Side-chain swaps in a minibinder against a STAS/SEC14 domain protein

The target is a STAS/SEC14 domain-containing protein from Sphingomonadales, or possibly one domain of it: MYRIHVDPAQSIIEVALGGLMTVDEVDAYIADLKQAFVTNQLRDYAMIIDVSACPIQSQEMIKRMGEHMATMPKSRALAVVTGSSLARMQIRRLFTQSYARIVTSASDGRAWVVSGTEPTS

The starting binder is a helical miniprotein of 71 residues: SIRAIFRAMNEVMREIVRAQKAGEMSKAVVDRLERRLEKIEKEIKKAGKNKKAERKLKQLKDVLKQTRPAL

A model of the two together, with the target as the first chain:
Amino acid sequence: MYRIHVDPAQSIIEVALGGLMTVDEVDAYIADLKQAFVTNQLRDYAMIIDVSACPIQSQEMIKRMGEHMATMPKSRALAVVTGSSLARMQIRRLFTQSYARIVTSASDGRAWVVSGTEPTS
Amino acid sequence: SIRAIFRAMNEVMREIVRAQKAGEMSKAVVDRLERRLEKIEKEIKKAGKNKKAERKLKQLKDVLKQTRPAL
Repeated sequence: MYRIHVDPAQSIIEVALGGLMTVDEVDAYIADLKQAFVTNQLRDYAMIIDVSACPIQSQEMIKRMGEHMATMPKSRALAVVTGSSLARMQIRRLFTQSYARIVTSASDGRAWVVSGTEPTS
Repeated sequence: SIRAIFRAMNEVMREIVRAQKAGEMSKAVVDRLERRLEKIEKEIKKAGKNKKAERKLKQLKDVLKQTRPAL
């Protein structure tokens, strides 16, 4: 499952992903994400991706997500919120950007994308 | 039955999600869950092959395979 929320005043896209995602669900998520980009005329955006409800995903899902992400414009900042140190390696393989941070709380994630404050956790 | 097969796979899926969220995933838990999936695979073969069941089994096997090196 996925949820997308846009804060147009700050040009921040907030996403929550959950459960074991199928390839079809990844495709639907990316299509909706791209539509939110167009609808809100986002040009210089930041992103918070909350994956705390995701277990480790299948290799097929990770490959498909990576293929889509390679076609997306770069964000000014990216925070990935995880509740699991176990998933951290899979997240690092998917989110390799220098402007990306893996955080354990939504507040640390927002501090990074709004202020550039390095996460402490 | 095919219903019992899907119920068993859903139980494995829920345990994966719960154990990872709780920080309780271990090699012993992965080994136990892989053994459960081996039994489920035999039941799928006995029930006559079902593509949906085989895809879900493959997904769960791969998730455990990806989990093991992260432990």

The site is mostly loop. Target Leu20, Pro55 and Ile56 offer nonpolar surface beside Ser58 and accessible backbone groups, while target Gln59 and Leu86 come from helices. All structures and outcomes here are predictions, and none rests on a measurement.

From the binder's first helix, Met13 meets target Leu20 and Val17 meets target Pro55. Binder Gln20 lies against target Pro55, Ile56 and Leu86 and hydrogen-bonds to the Ile56 backbone. From the third helix, Val63 rests on target Leu20 and Ser58, Thr67 touches target Ile56, and Asp62 and Gln66 hydrogen-bond to target Gln59. Binder Met25, Ala70 and Leu71 gather around target Leu86. Each candidate makes its swaps in the best binder so far, the parent.

Val63 to Trp, in the third helix, ranks worse than the starting design. Valine fits against target Leu20 and Ser58, whereas the tryptophan candidate cannot be placed reliably on the target. The indole is probably too large for the space.

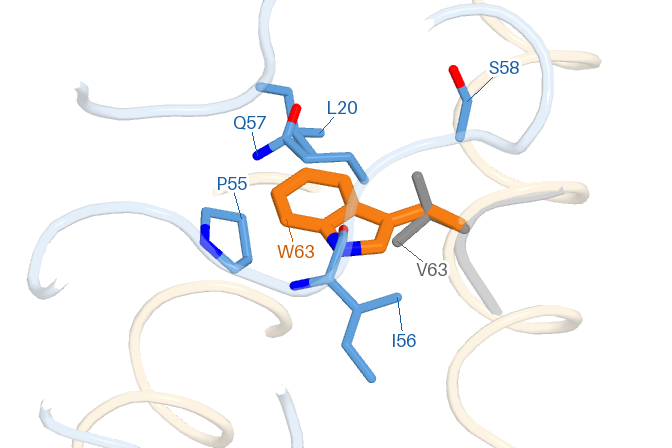
Val63 to Trp laid onto the parent's pose, with the old side chain gray, the new one orange, and target residues including Leu20 and Ser58 blue. Each close-up shows one of several predicted models, with close polar atoms joined by dashes; only those that persist from model to model count as bonds in the text.

Met9 to Leu with Ala28 to Ser, in the first and second helices, ranks far better. Neither position holds a steady contact with the target before or after, and binder Gln20 loses its packing against target Ile56, so the contacts do not explain the gain. An effect on the binder's own fold is possible. Both swaps go into the new parent.

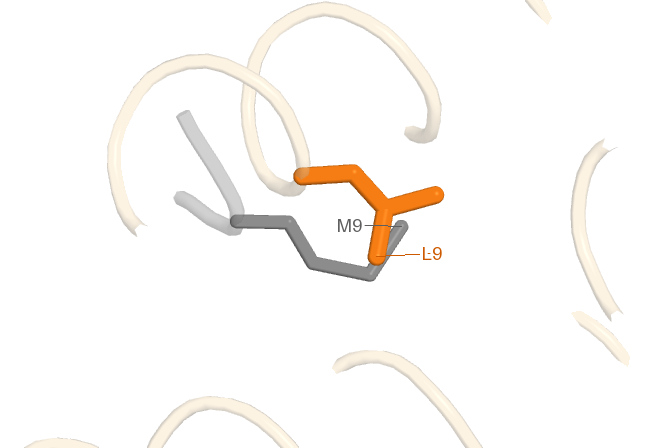
Met9 to Leu, with no target residue near enough to draw.

Gln20 to His, in the first helix, ranks better and is carried forward. Glutamine bonds to the backbone of target Ile56 and touches Pro55 and Leu86; histidine bonds to the backbone of target Cys54 and lies against Cys54 and Pro55. Binder Ile16 also settles onto target Leu20 and Pro55, while binder Thr67 eases away from target Ile56. A flat ring that can both cover proline and bond to backbone seems well suited to this loop.

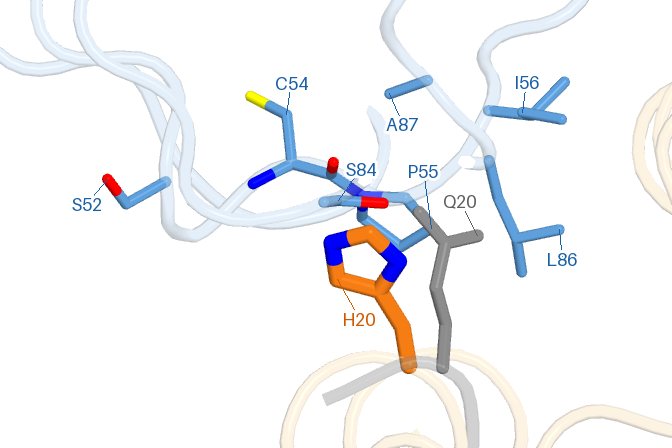
Gln20 to His among target Ser52, Cys54, Pro55, Ile56 and Leu86.

A candidate combining Met13 to Gln and Gln59 to Glu ranks far worse. In the parent, Met13 only grazes target Leu20, and the binder's own Gln59, in the third helix, hydrogen-bonds to the backbone of target Met21. The candidate has no dependable docking. Glutamate adds charge and loses the amide's donor group, which may matter, but either swap could be responsible.

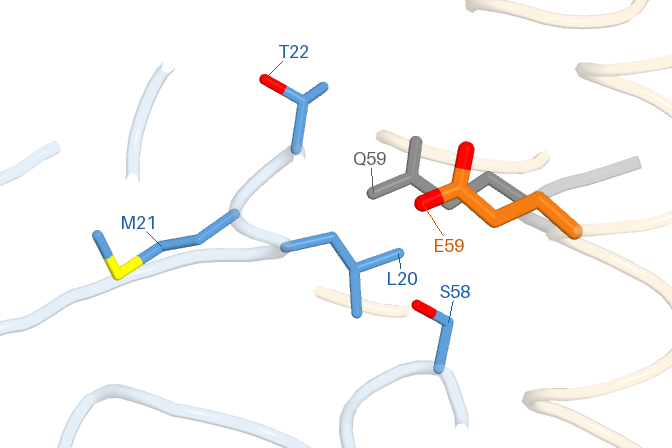
Binder Gln59 to Glu beside target Leu20, Met21, Thr22 and Ser58.

Glu54 to Tyr with Asp62 to Ser, both in the third helix, also ranks far worse. Binder Glu54 has no lasting target contact, but Asp62 sits against target Ser58 and Gln59 and bonds to the latter's backbone. With the placement now uncertain, the shortened side chain at 62 is the likelier suspect, though it is not tested alone.

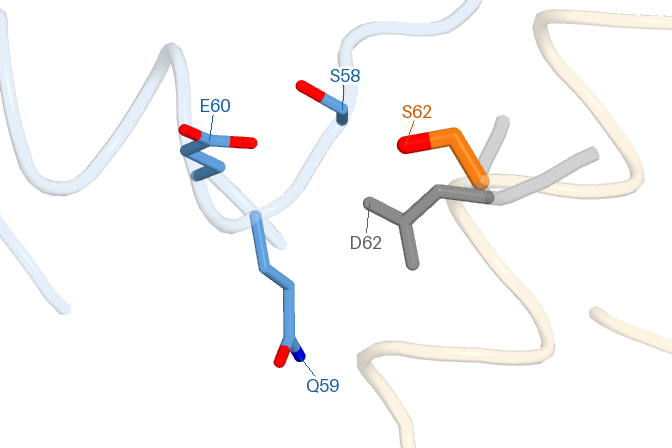
Asp62 to Ser next to target Ser58, Gln59 and Glu60.

On its own, Val63 to Ser ranks far worse. The parent's valine nestles against target Leu20, Gln57 and Ser58, and with serine no convincing complex emerges. Taken with the tryptophan result, this suggests a space that needs some nonpolar bulk but has room for only a little.

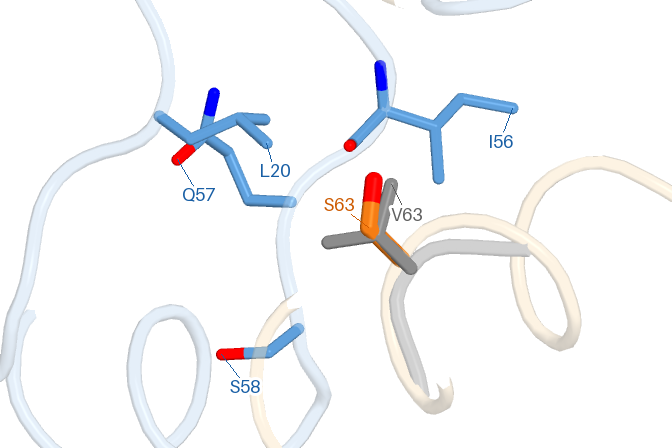
Val63 to Ser overlaid on the parent's pose, with target Leu20, Ile56, Gln57 and Ser58.

Swapping Asp62 to Asn gives a candidate that ranks far worse. Asparagine has nearly the same shape, yet the binder loses its well-defined position. Aspartate's bond is to the backbone of target Gln59, where a helix follows the loop, and a negative carboxylate is plausibly a better partner for an exposed backbone NH than a neutral amide is.

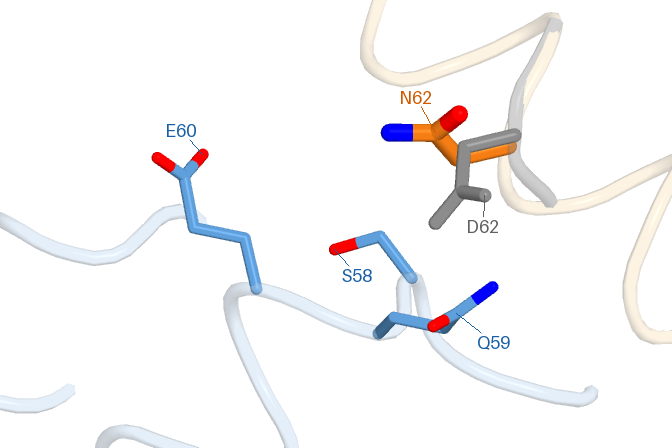
Asp62 to Asn on the parent's pose, facing target Ser58, Gln59 and Glu60.

Together, Ile16 to Trp and Gln59 to Glu rank far worse. The swaps replace the isoleucine that covers target Leu20 and Pro55 and the glutamine that bonds to target Met21, and the resulting model is too uncertain to read. Crowding by tryptophan is plausible, as is a cost from glutamate, which again has a companion swap.

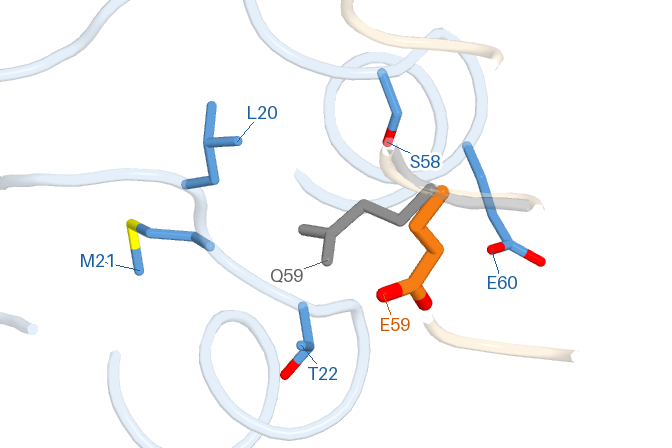
Binder Gln59 to Glu set on the parent's pose, near target Leu20, Met21, Thr22 and Glu60.

Asp62 to Thr ranks far worse than the parent. Where aspartate engages target Ser58 and Gln59, threonine yields no trustworthy arrangement. Its hydroxyl can hydrogen-bond but is uncharged and reaches less far, which fits the idea that the carboxylate matters.

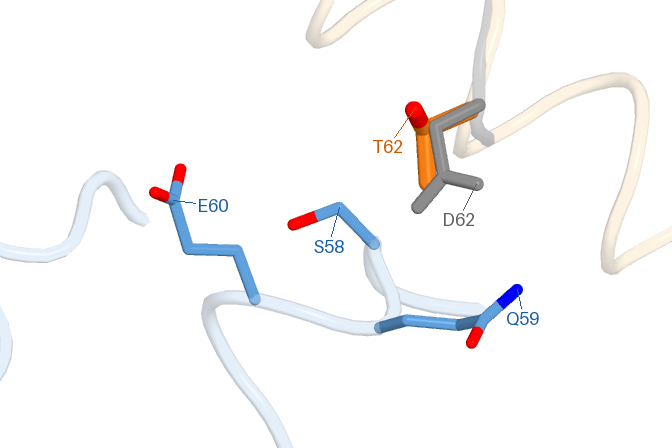
Asp62 to Thr superposed on the parent's pose, by target Ser58, Gln59 and Glu60.

With His20 to Asp, the candidate ranks far worse. Histidine's fit against target Cys54 and Pro55 gives way to an unresolved docking. Aspartate is short and normally cannot donate a hydrogen bond, so it may lack the reach and backbone chemistry that both glutamine and histidine supply.

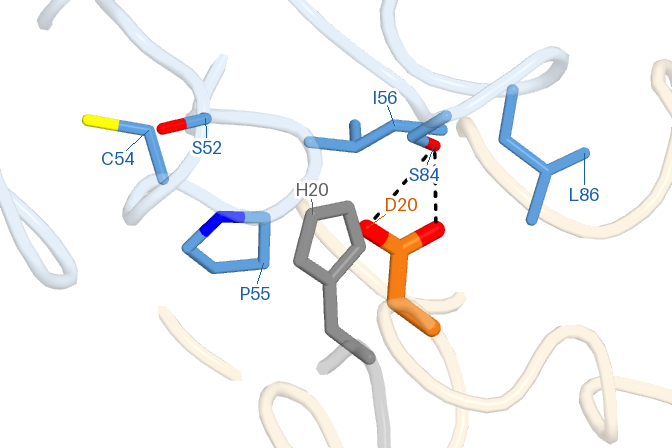
His20 to Asp amid target Ser52, Cys54, Pro55 and Ile56.

Pairing Met13 to Tyr with His20 to Leu ranks far worse as well. The parent's light touch on target Leu20 and its bond to target Cys54 have no clear counterpart, because the binder's position is unsettled. Leucine's side chain cannot make that bond, though the bulky tyrosine could also be at fault.

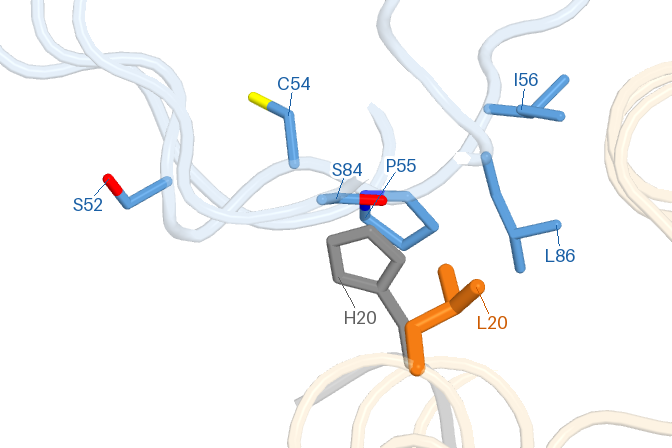
His20 to Leu placed on the parent's pose, with target Ser52, Cys54, Pro55 and Leu86.

Val63 to His and Ala70 to Leu, made together, rank far worse. Both enlarge third-helix residues that already meet the target, valine at target Leu20, Gln57 and Ser58 and alanine at target Leu86, and no reliable complex results. A polar ring at 63 would plausibly fit badly, but the leucine's share is unknown.

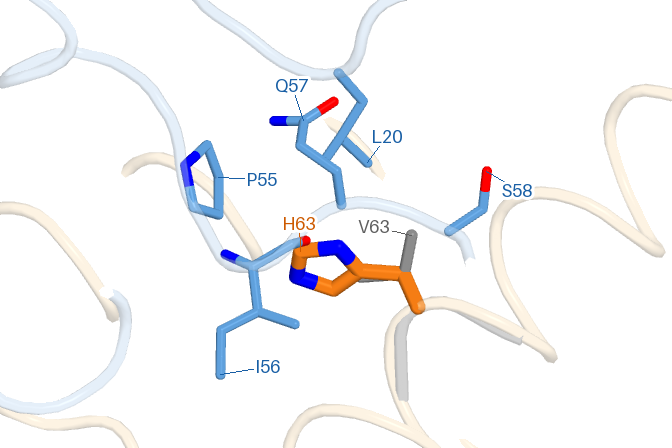
Val63 to His laid over the parent's pose, against target Leu20, Gln57 and Ser58.

The candidate carrying His20 to Ala and Gln66 to His ranks far worse. Alanine removes the ring that engages target Cys54 and Pro55, while the other swap alters a residue resting on target Gln59. The docking is indeterminate, and the two effects cannot be separated.

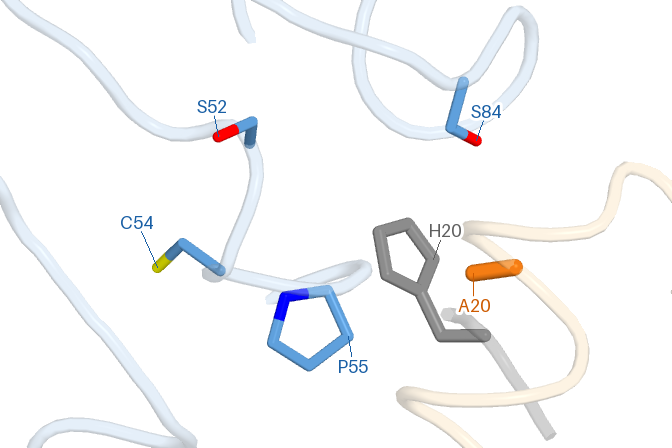
His20 to Ala near target Ser52, Cys54, Pro55 and Ser84.

Met13 to Ala with Lys21 to Arg, both in the first helix, ranks about the same, so the parent stays. Alanine brushes target Leu20 much as methionine does, and arginine just reaches target Ala53, where lysine has no steady contact. The long side chain at 13 appears dispensable.

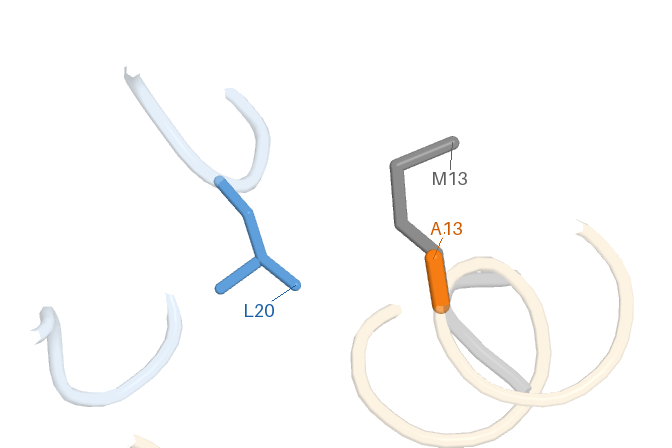
Met13 to Ala beside target Leu20.

Gln59 to Ile with Thr67 to Ile ranks far worse. Binder residue 59 trades its bond to target Met21 for a glancing contact with target Ser58, while Ile67 presses more fully on target Ile56 than threonine does. The changes spread: binder Ile16 leaves target Leu20 and Pro55, binder His20 moves its bond from target Cys54 to Ile56 and meets Leu86, and binder Gln66 bonds to the backbone of target Gln57. The new contacts seem to come at the price of the first helix's fit.

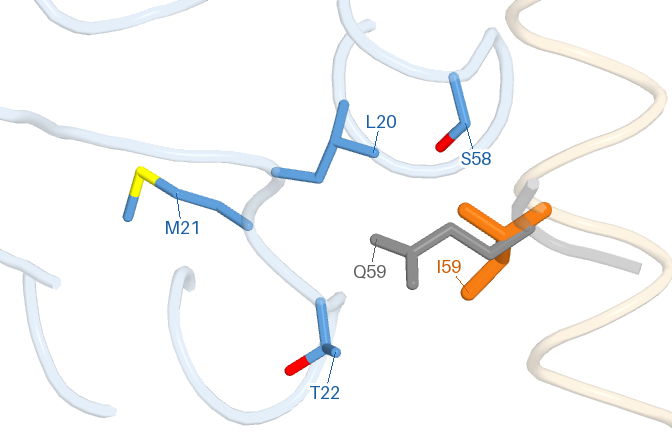
Binder Gln59 to Ile with target Leu20, Met21, Thr22 and Ser58.

Alone, Gln59 to Met ranks roughly level with the parent and is not kept. The bond to the target Met21 backbone is replaced by packing against target Leu20. That bond is apparently not essential, perhaps because a flexible nonpolar chain can compensate.

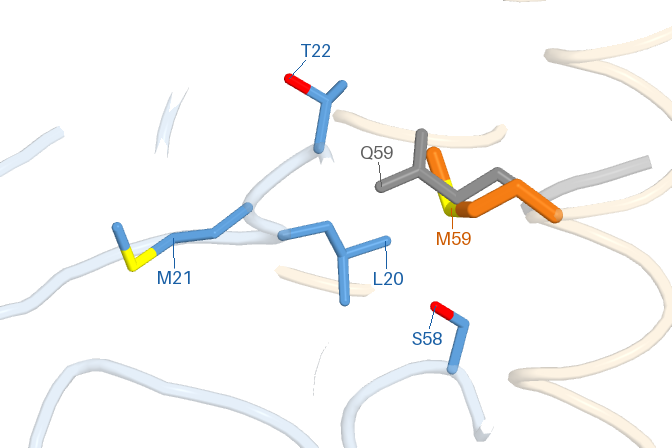
Binder Gln59 to Met alongside target Leu20, Met21, Thr22 and Ser58.

Combining Val17 to Ile with Leu71 to Tyr ranks far worse. In the parent, Val17 skims target Gly19 and Pro55, and the terminal Leu71 leans on target Leu86. The candidate finds no secure placement. Both side chains grow, so crowding at either is possible.

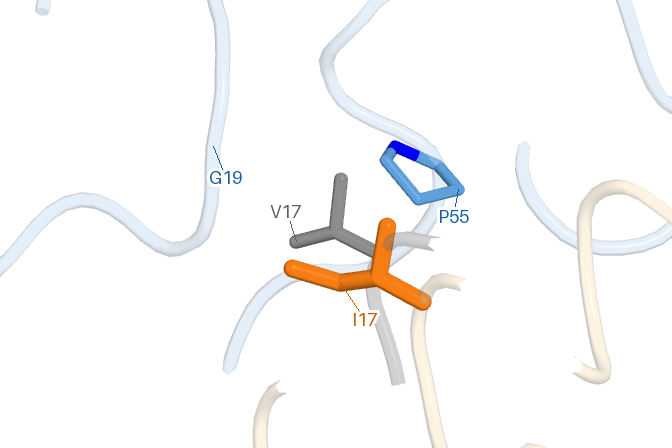
Val17 to Ile near target Gly19 and Pro55.

Met13 to Ala with Glu24 to Ala ranks better and becomes the parent. Residue 13 still only grazes target Leu20, and residue 24, in the loop after the first helix, has no steady target contact in either form. The level result for Ala13 with Arg21 hints that removing the glutamate helps, but neither swap is isolated and the contacts give no reason.

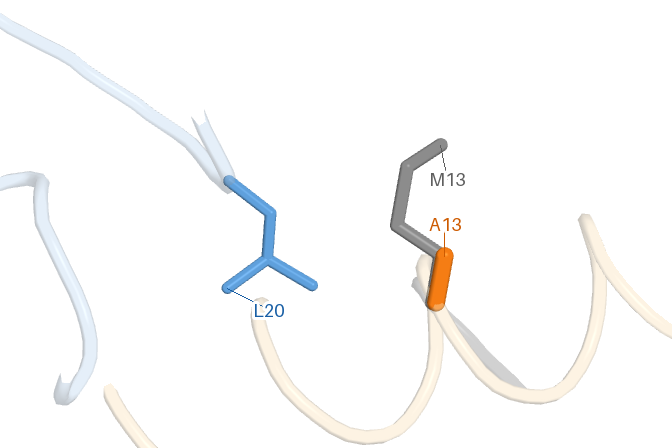
Met13 to Ala, shown with target Leu20.

Pro69 to Lys ranks better and is kept. Neither residue makes a sustained contact with the target. Proline lacks the backbone NH that a helix uses, so replacing it may steady the end of the third helix, where binder Ala70 and Leu71 meet target Leu86.

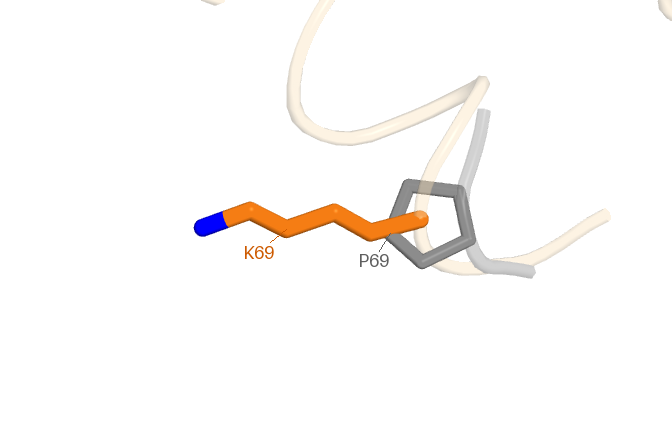
Pro69 to Lys, with no target residue within drawing distance.

This candidate is the best overall and ranks far better than the start, with a confidently predicted interface. It carries Met9 to Leu, Met13 to Ala, Gln20 to His, Glu24 to Ala, Ala28 to Ser and Pro69 to Lys.

Its sequence is: SIRAIFRALNEVAREIVRAHKAGAMSKSVVDRLERRLEKIEKEIKKAGKNKKAERKLKQLKDVLKQTRKAL

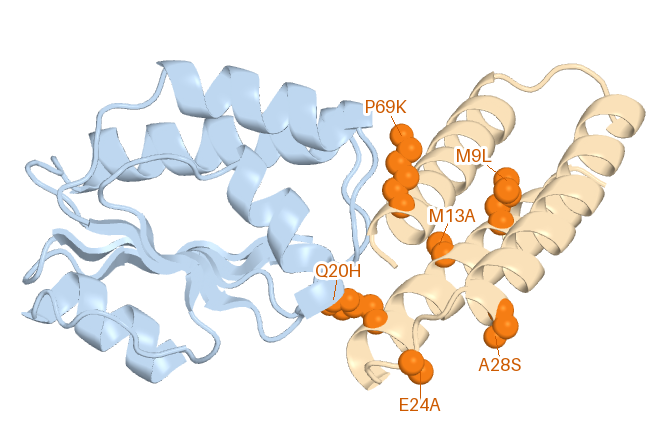
The whole final complex, with the target pale blue, the binder pale orange, and side chains that differ from the start as orange spheres.

For this target, the predictions favor a binder anchored at positions 20, 62 and 63. Histidine does best at 20, where in the final model it covers target Cys54 and Pro55 and bonds to the backbones of target Ser52 and Cys54. Position 62 prefers aspartate against the backbone of target Gln59, and 63 prefers a compact nonpolar valine against target Leu20, Gln57 and Ser58. Around these, the best design keeps nonpolar Ile16 and Val17 over target Pro55, Gln66 on target Gln59, and Met25, Ala70 and Leu71 around target Leu86, although none of these is tested alone. Binder position 59 accepts glutamine or methionine, and 13 can be small.

The predictions argue against neutral substitutes for Asp62, very large or polar residues at 63, and aspartate at 20. Less certainly, because the swaps come in pairs, they disfavor nonpolar residues at 20, glutamate or isoleucine at 59, and extra bulk at 16, 17, 70 and 71. They also reward some changes away from the contact surface, including removal of the proline from the third helix.